The target is a bacterial HEAT repeat domain-containing protein.

Target sequence: MPYRHTAKTEAERRLAFFEALHKEDLHQLADRLLGDEPEAIELCVAFIEADTRGNWHGRARAMMARRLKHCTLSTQQQTRLITAILGRFVSGNFAEQFKDQIRLVLHLHAAQVFAVARNCLAHPLDYPQAHVRRYAAWILAHAQQKPAQD

Starting minibinder sequence: MRSFTGFLYSMADYLAERGVRRQAVRQAAFAISDFRRKLRESGLSEEEIEREVLREARRRMERAVRAA

Backbone model:
């Protein structure tokens, strides 16, 4: 290829791959999580990390987040999810249906998620965005759960 | 190949650069992923799987580019 010496990085190729996905592709990929397929798990983890803004992509991340709670995740995959999702949370770079991603990281490492949420509320000058503080409060209310549960 | 998901990203990029429509690019990528899964279930070694996946991917890429 005439431009090989300016070749894209793997990160750039990965981003382009996910940016091109449509609803049908995302449904198919998410359905494969029901079978605990290793390749599908890695693609869904990478898709959540990429945080692409295509049509239906937010809904797809929510669906994948719900299903990944029941998958066999490596420690590295768990760390990547926690890092990506909590990074979005604290920066306020999230939209509708983000709650399922938070529920996923609560499943993976609840203590860290609670600590981050408490920090957001304790330092409002560092986290001035109202929706970040609303989510932090929601997270902490989720931790207390309804009184009837043990 | 270094990783299978990295291979998929490269295959998709190669096809997109050759003018293959996005739907066809996605279909080829997922078909290769499914092909690899079936080979793993059949009990082939990782080396055999890699060899067969590359062969099948070349065949599919050539077909997709020809149809573009």
């Amino acid at each position: 290829m005439p431009y090989r010496h300016t070749a894209k990085t793997e990160a750039e190729r990965r981003l382009a791959f996910f940016e091109a996905l449509h609803k049908e592709d995302l449904h198919q990929l998410a359905d494969r999580l029901l079978g605990d397929e290793p390749e599908a798990i890695e693609l869904c983890v990478a898709f959540i990390e990429a945080d692409t803004r295509g049509n239906w992509h937010g809904r797809a991340r929510a669906m994948m987040a719900r299903r990944l709670k029941h998958c066999t995740l490596s420690t590295q995959q768990q760390t990547r999810l926690i890092t990506a999702i909590l990074g979005r949370f604290v920066s306020g770079n999230f939209a509708e249906q983000f709650k399922d991603q938070i529920r996923l990281v609560l499943h993976l490492h609840a203590a860290q998620v609670f600590a981050v949420a408490r920090n957001c509320l304790a330092h409002p000058l560092d986290y001035p965005q109202a929706h970040v503080r609303r989510y932090a409060a929601w997270i902490l209310a989720h931790a207390q759960q309804k009184p009837a549960q043990d | 190949m270094r990783s299978f998901t990295g291979f998929l990203y490269s295959m998709a990029d190669y096809l997109a650069e050759r003018g293959v429509r996005r739907q066809a690019v996605r279909q080829a990528a997922f078909a290769i992923s499914d092909f690899r899964r079936k080979l793993r279930e059949s009990g082939l070694s990782e080396e055999e799987i890699e060899r067969e996946v590359l062969r099948e991917a070349r065949r599919r890429m050539e077909r997709a580019v020809r149809a573009a």

Every structure here is a model, and every statement about binding is a prediction drawn from the modeled interface rather than a measurement.

The first design was S10E/A29P. Binder Ser10, in helix 1, only grazed target Arg13, while Ala29, in helix 2, lay against target Phe17. The variant looked like a far better predicted binder than the starting design and became the parent sequence. Glu10 formed a salt bridge with target Arg13, Pro29 stayed on Phe17, and binder Phe30 shifted from target Asp25 toward Phe17. Both the charge pair and a proline-induced adjustment of helix 2 could have helped, but this design did not separate them.

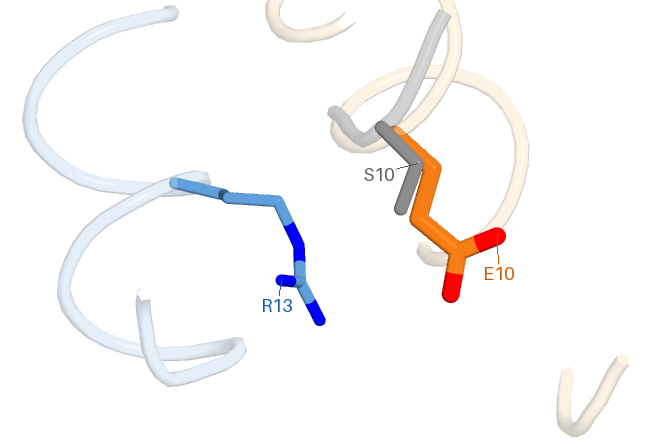
S10E beside target Arg13, with the old side chain in gray, the new one in orange and target residues in blue. Throughout, dashed lines are the polar contacts of just the one model drawn; the text goes by what most predictions agree on, which may be fewer bonds.

Next came R26E/F30A, both in helix 2. Binder Arg26 had touched target Ala20, hydrogen-bonded to His22 and formed a salt bridge with Asp25, while Phe30 covered target Phe17 and Leu21. Relative to the parent sequence, predicted binding deteriorated sharply. The variant could not be placed reliably on the target, so its contacts were unknown. Bringing a carboxylate near Asp25 and removing a ring from a hydrophobic patch were both plausible causes.

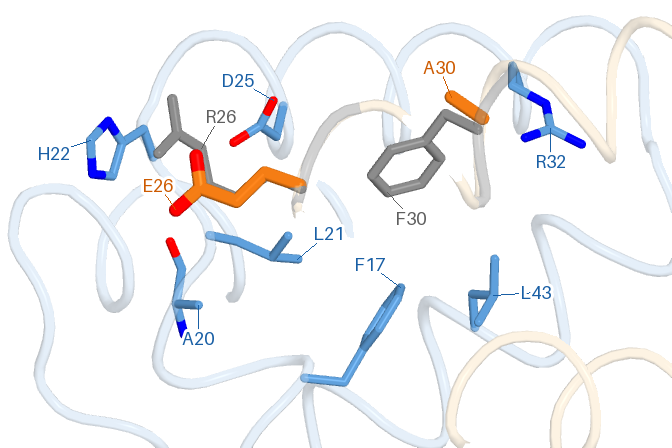
R26E/F30A laid onto the earlier design's pose, with target Phe17, Ala20, Leu21, His22 and Asp25.

L8I/E10N altered two positions in helix 1. Binder Leu8 had been in marginal contact with target Phe17 and Leu43, and Glu10 was paired with target Arg13. The predicted consequence for complex formation was a large loss. Ile8 leaned on Phe17, and Asn10 kept a hydrogen bond to Arg13 without the charge pairing. Either the weaker polar interaction or the β-branched isoleucine, which suits a helix less well than leucine, may have been responsible.

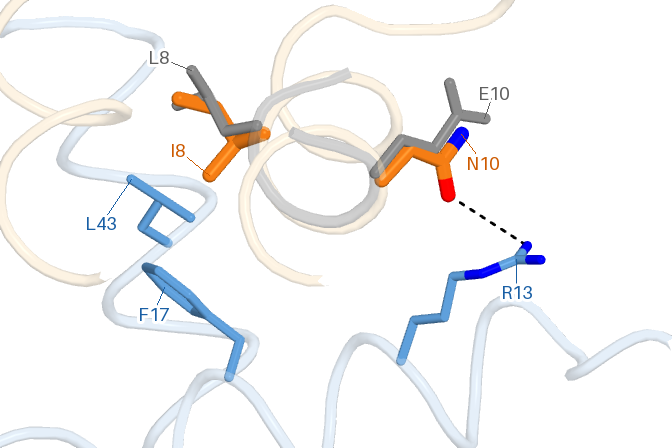
L8I/E10N with target Arg13, Phe17 and Leu43.

R55E reversed a charge in helix 3, where binder Arg55 had no persistent contact with the target. Computationally, this binder performed comparably to the parent sequence, which was retained. Glu55 also stayed clear of the target, so the position probably lay too far from the interface for its charge to matter.

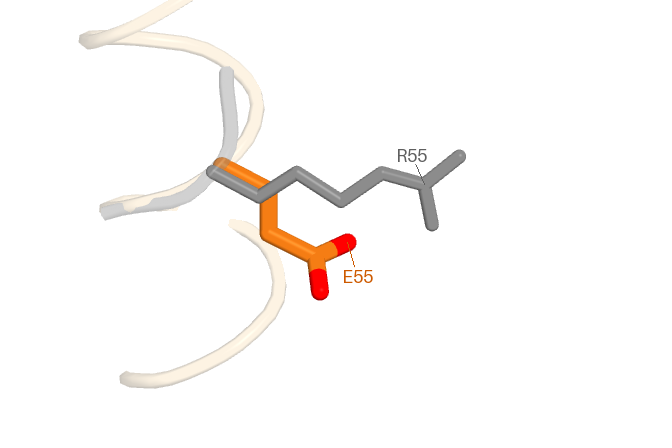
R55E, with no target residue near enough to be drawn.

R26F put an aromatic ring in place of the binder arginine that engaged target Ala20, His22 and Asp25. The variant looked like neither a better nor a worse predicted binder than the parent sequence, and was not adopted. Phe26 spread across target Phe17, Ala20, Leu21 and Asp25, while binder Arg22 took over the hydrogen bond to His22 and the salt bridge to Asp25. Binder Pro29 and Phe30 both left Phe17, and Phe30 also left Leu21. The new interactions appeared to make up for those given away.

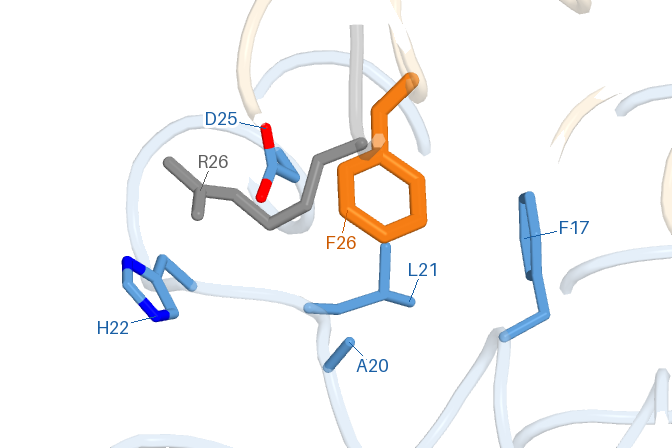
R26F with target Phe17, Ala20, Leu21, His22 and Asp25.

A12P changed the small helix 1 residue that rested against target Phe17. Modeled binding fell far below that of the parent sequence, and no dependable arrangement of the complex emerged. Proline lacks the amide hydrogen needed for helical hydrogen bonding, so it probably distorted helix 1 just where binder Tyr9, Ala12 and Asp13 met the target.

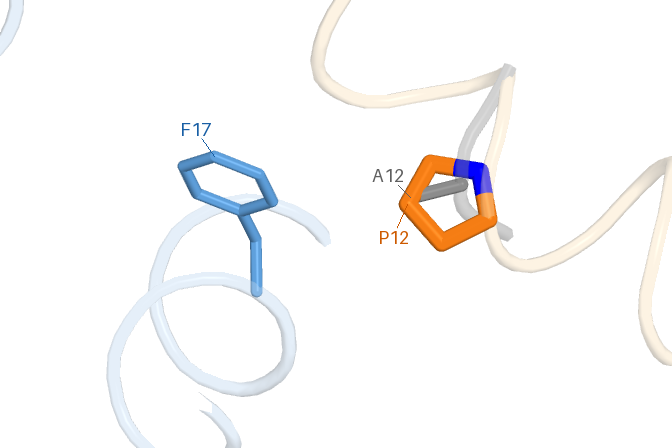
A12P next to target Phe17.

In S33Q/R40Y, both edits fell in helix 2. Binder Ser33 had hydrogen-bonded to target Arg32, and Arg40 had only brushed target Glu39. For complex formation, the prediction was a substantial loss against the parent sequence. Gln33 kept the hydrogen bond and lay along Arg32 and Glu39, but Tyr40 found no lasting partner. Farther along the helix, binder Arg26 lost target Ala20 and Phe30 lost target Phe17. That loosening, or the removal of a positive charge near Glu39, might explain the result, though neither edit could be singled out.

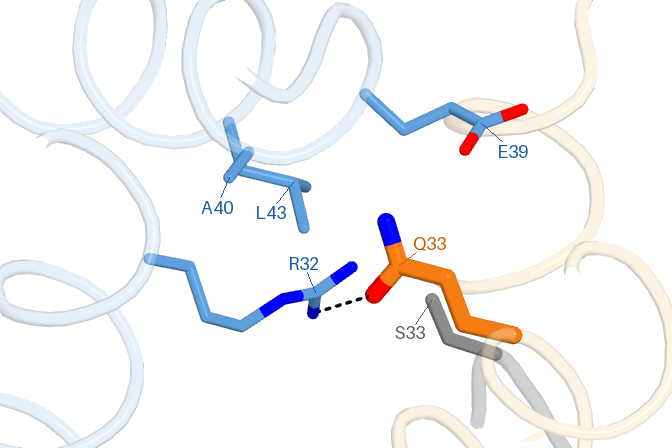
S33Q with target Arg32, Glu39, Ala40 and Leu43.

E17D/R36Y shortened binder Glu17, which scarcely reached target Lys8 from helix 1, and replaced Arg36, which formed a salt bridge from helix 2 to target Glu39. In the calculations, this binder bound about as well as the parent sequence, so neither edit was kept. Asp17 remained peripheral, Tyr36 lay against Glu39, and binder Arg26 slipped off target Ala20. The Arg36 salt bridge thus seemed dispensable, at least with a tyrosine covering the same glutamate.

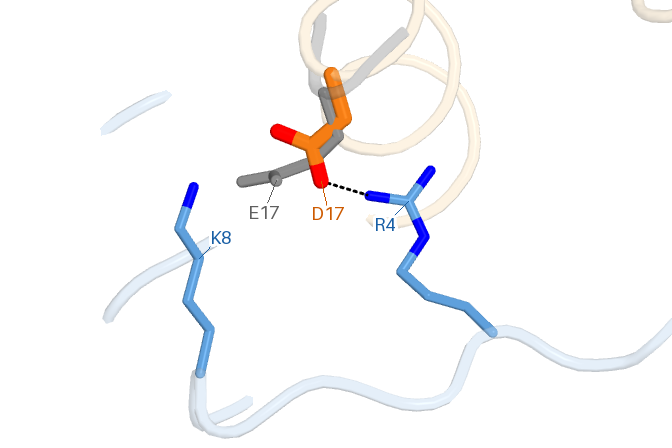
E17D with target Arg4 and Lys8.

G6P/L8V involved two helix 1 residues with only faint contacts, binder Gly6 with target Glu10 and Leu8 with target Phe17 and Leu43. The variant looked like a much worse predicted binder than the parent sequence. Pro6 now touched the target's Glu10 and Val8 touched Phe17. At target Arg13, binder Asp13 gained a salt bridge while binder Glu10 lost its packing. Proline and valine are both poor helix formers, so strain in helix 1 may have outweighed the added contacts.

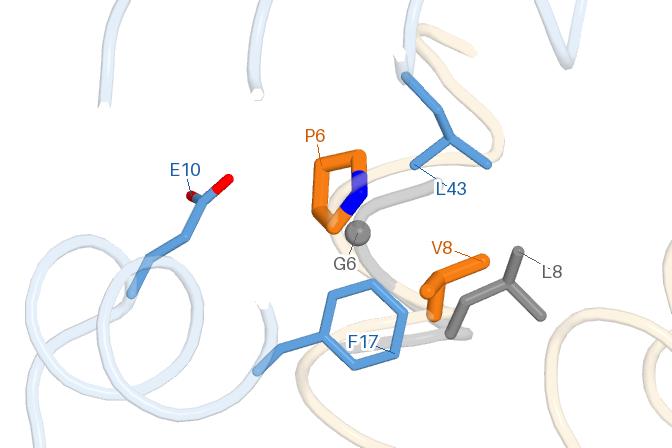
G6P/L8V with target Glu10, Phe17 and Leu43.

F30Y added a hydroxyl to the binder ring that sat on target Phe17 and Leu21. Compared with the parent sequence, predicted binding dropped steeply. Tyr30 left both residues, hydrogen-bonded to the backbone of target Asp25 and settled against Asp25 and Leu29. The hydroxyl's need for a polar partner probably drew the ring off the hydrophobic patch, and the new hydrogen bond did not repay the move.

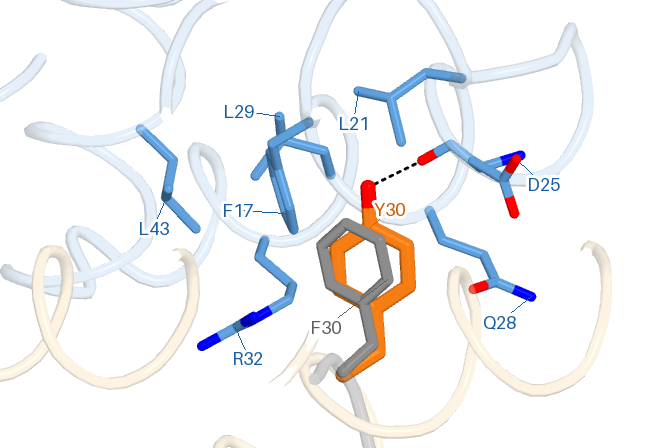
F30Y with target Phe17, Leu21, Asp25, Gln28 and Leu29.

P29V replaced the helix 2 proline that contacted target Phe17. The modeled effect on complex formation was a large loss relative to the parent sequence. Val29 still touched Phe17, but binder Phe30 lost target Phe17 and Leu21, Arg26 lost target Ala20, and both moved against Asp25. This resembled the starting design, with alanine at position 29, and suggested that the proline helped by setting how its neighbors met the target.

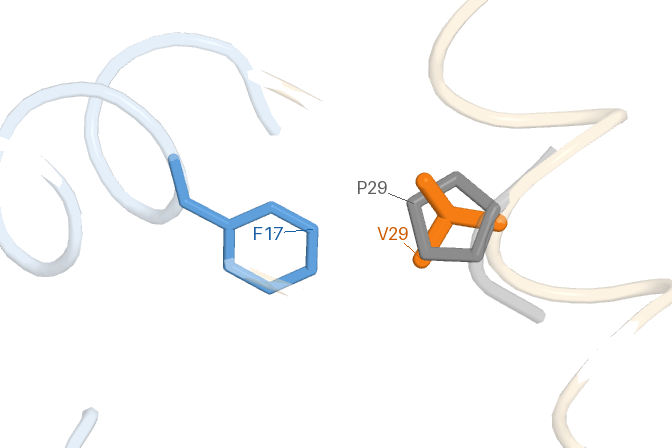
P29V next to target Phe17.

L8F enlarged the binder leucine at the fringe of target Phe17 and Leu43. Computationally, the binder carrying it compared very unfavorably with the parent sequence. Phe8 reached Leu43, but binder Pro29 came off Phe17 and Glu10 no longer lay along target Arg13. The ring may have been too bulky to fit without displacing both helices. Together with the isoleucine and valine designs, where other edits complicated the reading, this suggested that leucine's shape mattered more than its sparse contacts implied.

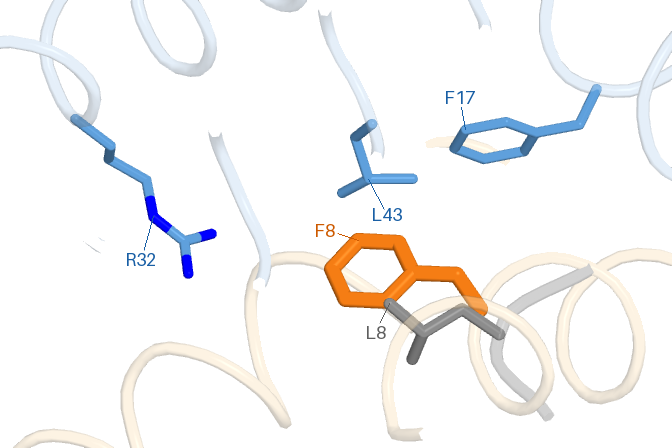
L8F with target Phe17, Arg32 and Leu43.

R26Q substituted a neutral amide for the binder arginine that spanned target Ala20, His22 and Asp25. The variant looked like a worse predicted binder than the parent sequence. Gln26 kept only the contact with Ala20, and binder Phe30 moved against Asp25. Unlike phenylalanine, glutamine brought no broad packing and no help from binder Arg22, so the lost hydrogen bond and salt bridge apparently went uncompensated.

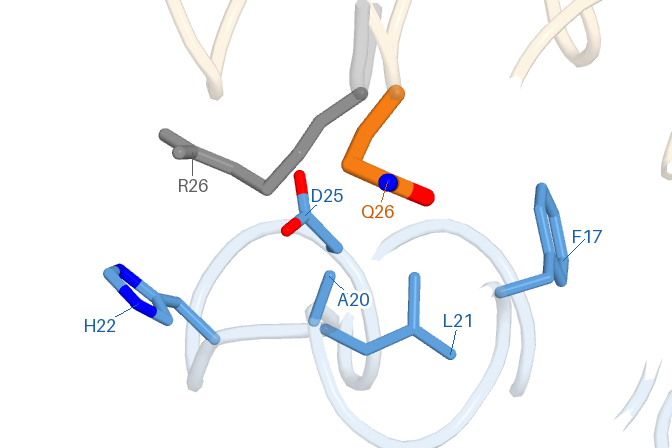
R26Q with target Ala20, Leu21, His22 and Asp25.

R26H placed an imidazole at the same site, again in place of arginine's bonds to target His22 and Asp25. Against the parent sequence, predicted binding deteriorated severely. His26 hydrogen-bonded to the backbone of target Phe17 and touched Phe17, Ala20, Leu21 and Asp25, much the same surface that phenylalanine had covered. Here, however, binder Arg22 did not take over the polar interactions, and the ring was less hydrophobic. The contacts did not fully explain why histidine fared so much worse than glutamine.

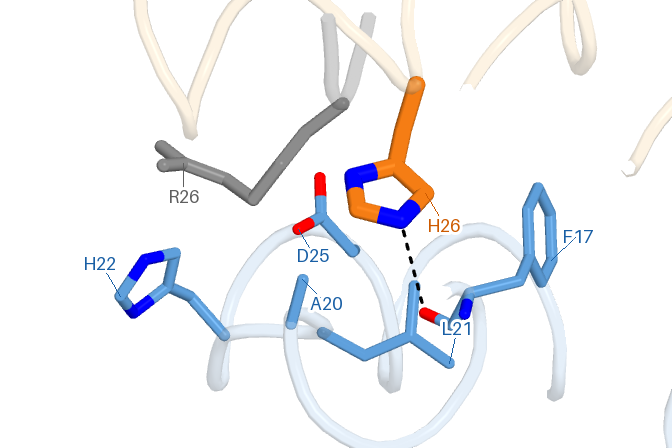
R26H with target Phe17, Ala20, Leu21, His22 and Asp25.

S33L exchanged the binder serine that hydrogen-bonded to target Arg32 for a hydrophobic residue. The predicted result for complex formation was a gain, and this design became the parent sequence. Leu33 lay against target Arg32 and Glu39. Binder Phe30 traded target Phe17 for Asp25 and Gln28 while keeping Leu21, and binder Asp13 added a salt bridge to target Arg13. Long charged side chains have nonpolar stems, and covering these was probably worth more than the serine's hydrogen bond. Glutamine had reached the same pair, but it was more polar and came with R40Y.

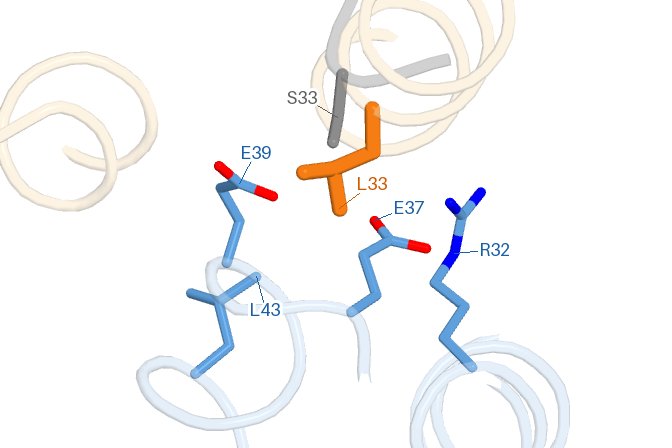
S33L with target Arg32, Glu37, Glu39 and Leu43.

F4Y/D13Y put two tyrosines into helix 1. Binder Phe4 had rested on target Glu39, and Asp13 had formed salt bridges with target Lys8 and Arg13. In the model, this binder bound less well than the new parent sequence. Both tyrosines kept the same neighbors, but Tyr13 could not pair with their charges. Binder Glu10 picked up a salt bridge to Arg13, while Tyr9 lost contact with it. Removing an acid from this basic patch was the likelier cause, although F4Y was not tested alone.

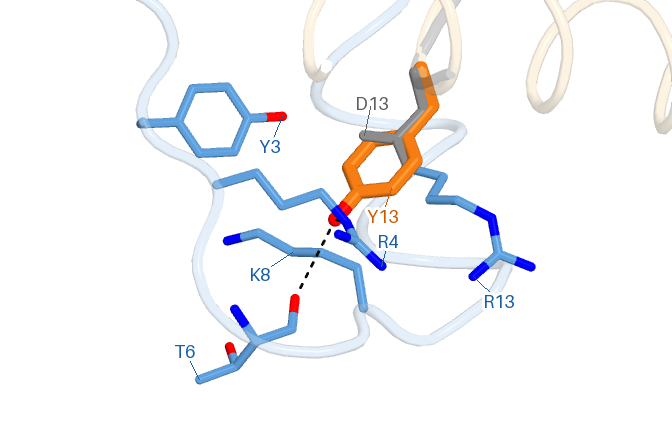
D13Y with target Lys8 and Arg13, along with Tyr3, Arg4 and Thr6.

R36K/R37D changed adjacent arginines in helix 2. Binder Arg36 had paired with target Glu39, and Arg37 with target Glu37, though it also sat near the like-charged target Arg32. The variant looked like a poorer predicted binder than the parent sequence, which stayed in place. Lys36 preserved the bridge to Glu39, whereas Asp37 paired with Arg32 and now faced the negative Glu37. Binder Asp13 also lost its bridge to target Arg13. The charge reversal seemed to swap one repulsion for another, so these local contacts did not clearly explain the decline.

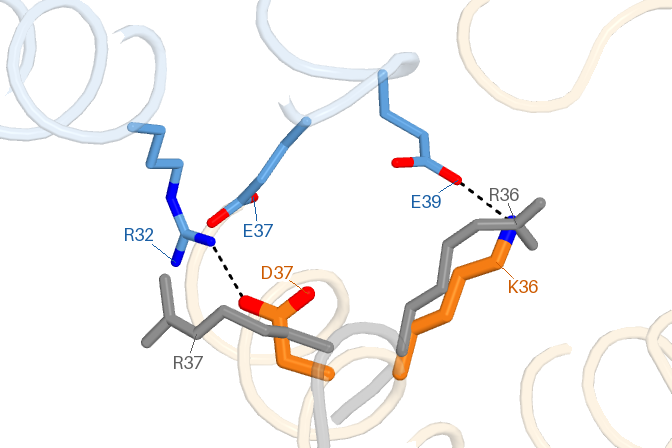
R36K/R37D with target Arg32, Glu37 and Glu39.

E10Q removed the charge from binder Glu10, which in this parent sequence only skimmed target Arg13. Predicted binding was essentially unchanged, and the edit was not carried forward. Gln10 was equally peripheral. With binder Asp13 already paired to Arg13, a second acid there was probably redundant.

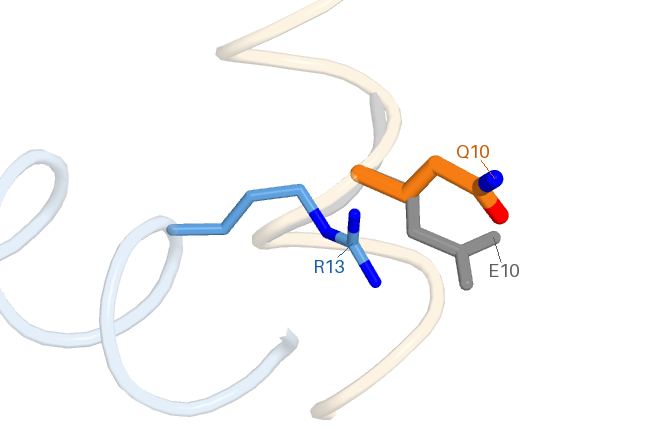
E10Q beside target Arg13.

E10P/R26L replaced that same lightly engaged glutamate, along with the binder arginine contacting target Ala20, His22 and Asp25. The computed consequence for complex formation was a large loss against the parent sequence. Pro10 touched target Arg13, and Leu26 covered target Phe17, Ala20, Leu21 and Asp25. Binder Arg22 hydrogen-bonded to His22 and the Ala20 backbone, but did not restore the salt bridge to Asp25. Binder Phe30 lost Leu21 and Asp25, and Leu33 lost target Arg32. The loosened helix 2 contacts and a proline within helix 1 could each have contributed.

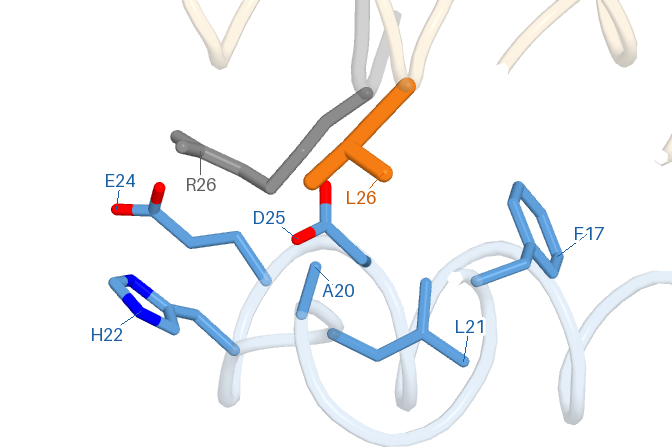
R26L with target Phe17, Ala20, Leu21, His22, Glu24 and Asp25.

The best design overall was S10E/A29P/S33L, which had a confidently modeled interface and was predicted to bind far better than the starting design.

Its sequence was: MRSFTGFLYEMADYLAERGVRRQAVRQAPFAILDFRRKLRESGLSEEEIEREVLREARRRMERAVRAA

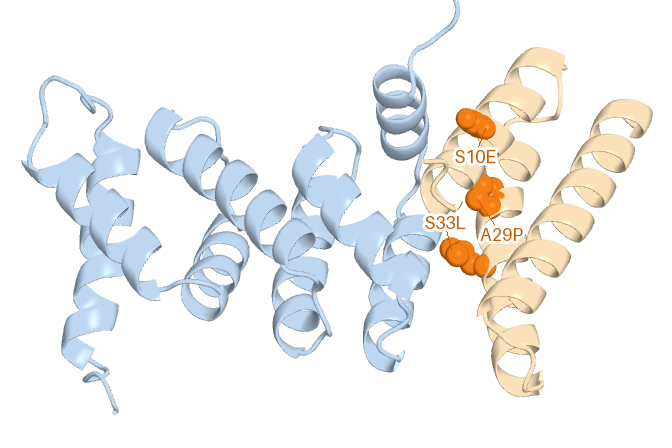
The whole final complex, with the target in pale blue, the binder in pale orange and the side chains that differ from the start as orange spheres.

The predictions favored a binder that covered the target's hydrophobic patch around Phe17, Leu21 and Leu43 with two helices and matched the charges at its rim. On helix 1, binder Tyr9 lay across target Arg13, Arg14, Phe17, Phe18 and Leu43, with Phe4 and Thr5 toward Glu39 and Glu42, though Tyr9 and Thr5 were never varied. The preferred residues nearby were leucine at binder position 8, alanine at 12 and an acid at 13, facing target Lys8 and Arg13. Position 10 accepted either glutamate or glutamine in the best design.

On helix 2, the models favored proline at binder position 29 against target Phe17, phenylalanine at 30 against Leu21, and leucine at 33 along Arg32 and Glu39. Position 26 was best left as arginine, bonding to target His22 and Asp25. Only phenylalanine matched it, apparently with help from binder Arg22. Arginines at binder positions 36, 37 and 40 complemented target Glu37 and Glu39, although tyrosine was tolerated at 36.

The predictions argued against proline in helix 1, a bulkier or β-branched residue at binder position 8, a hydroxyl on the ring at 30, and glutamine or histidine at 26, with the caution that several of these came paired with other edits. A new contact or hydrogen bond often failed to improve predicted binding when it pulled neighboring binder residues away from their own partners.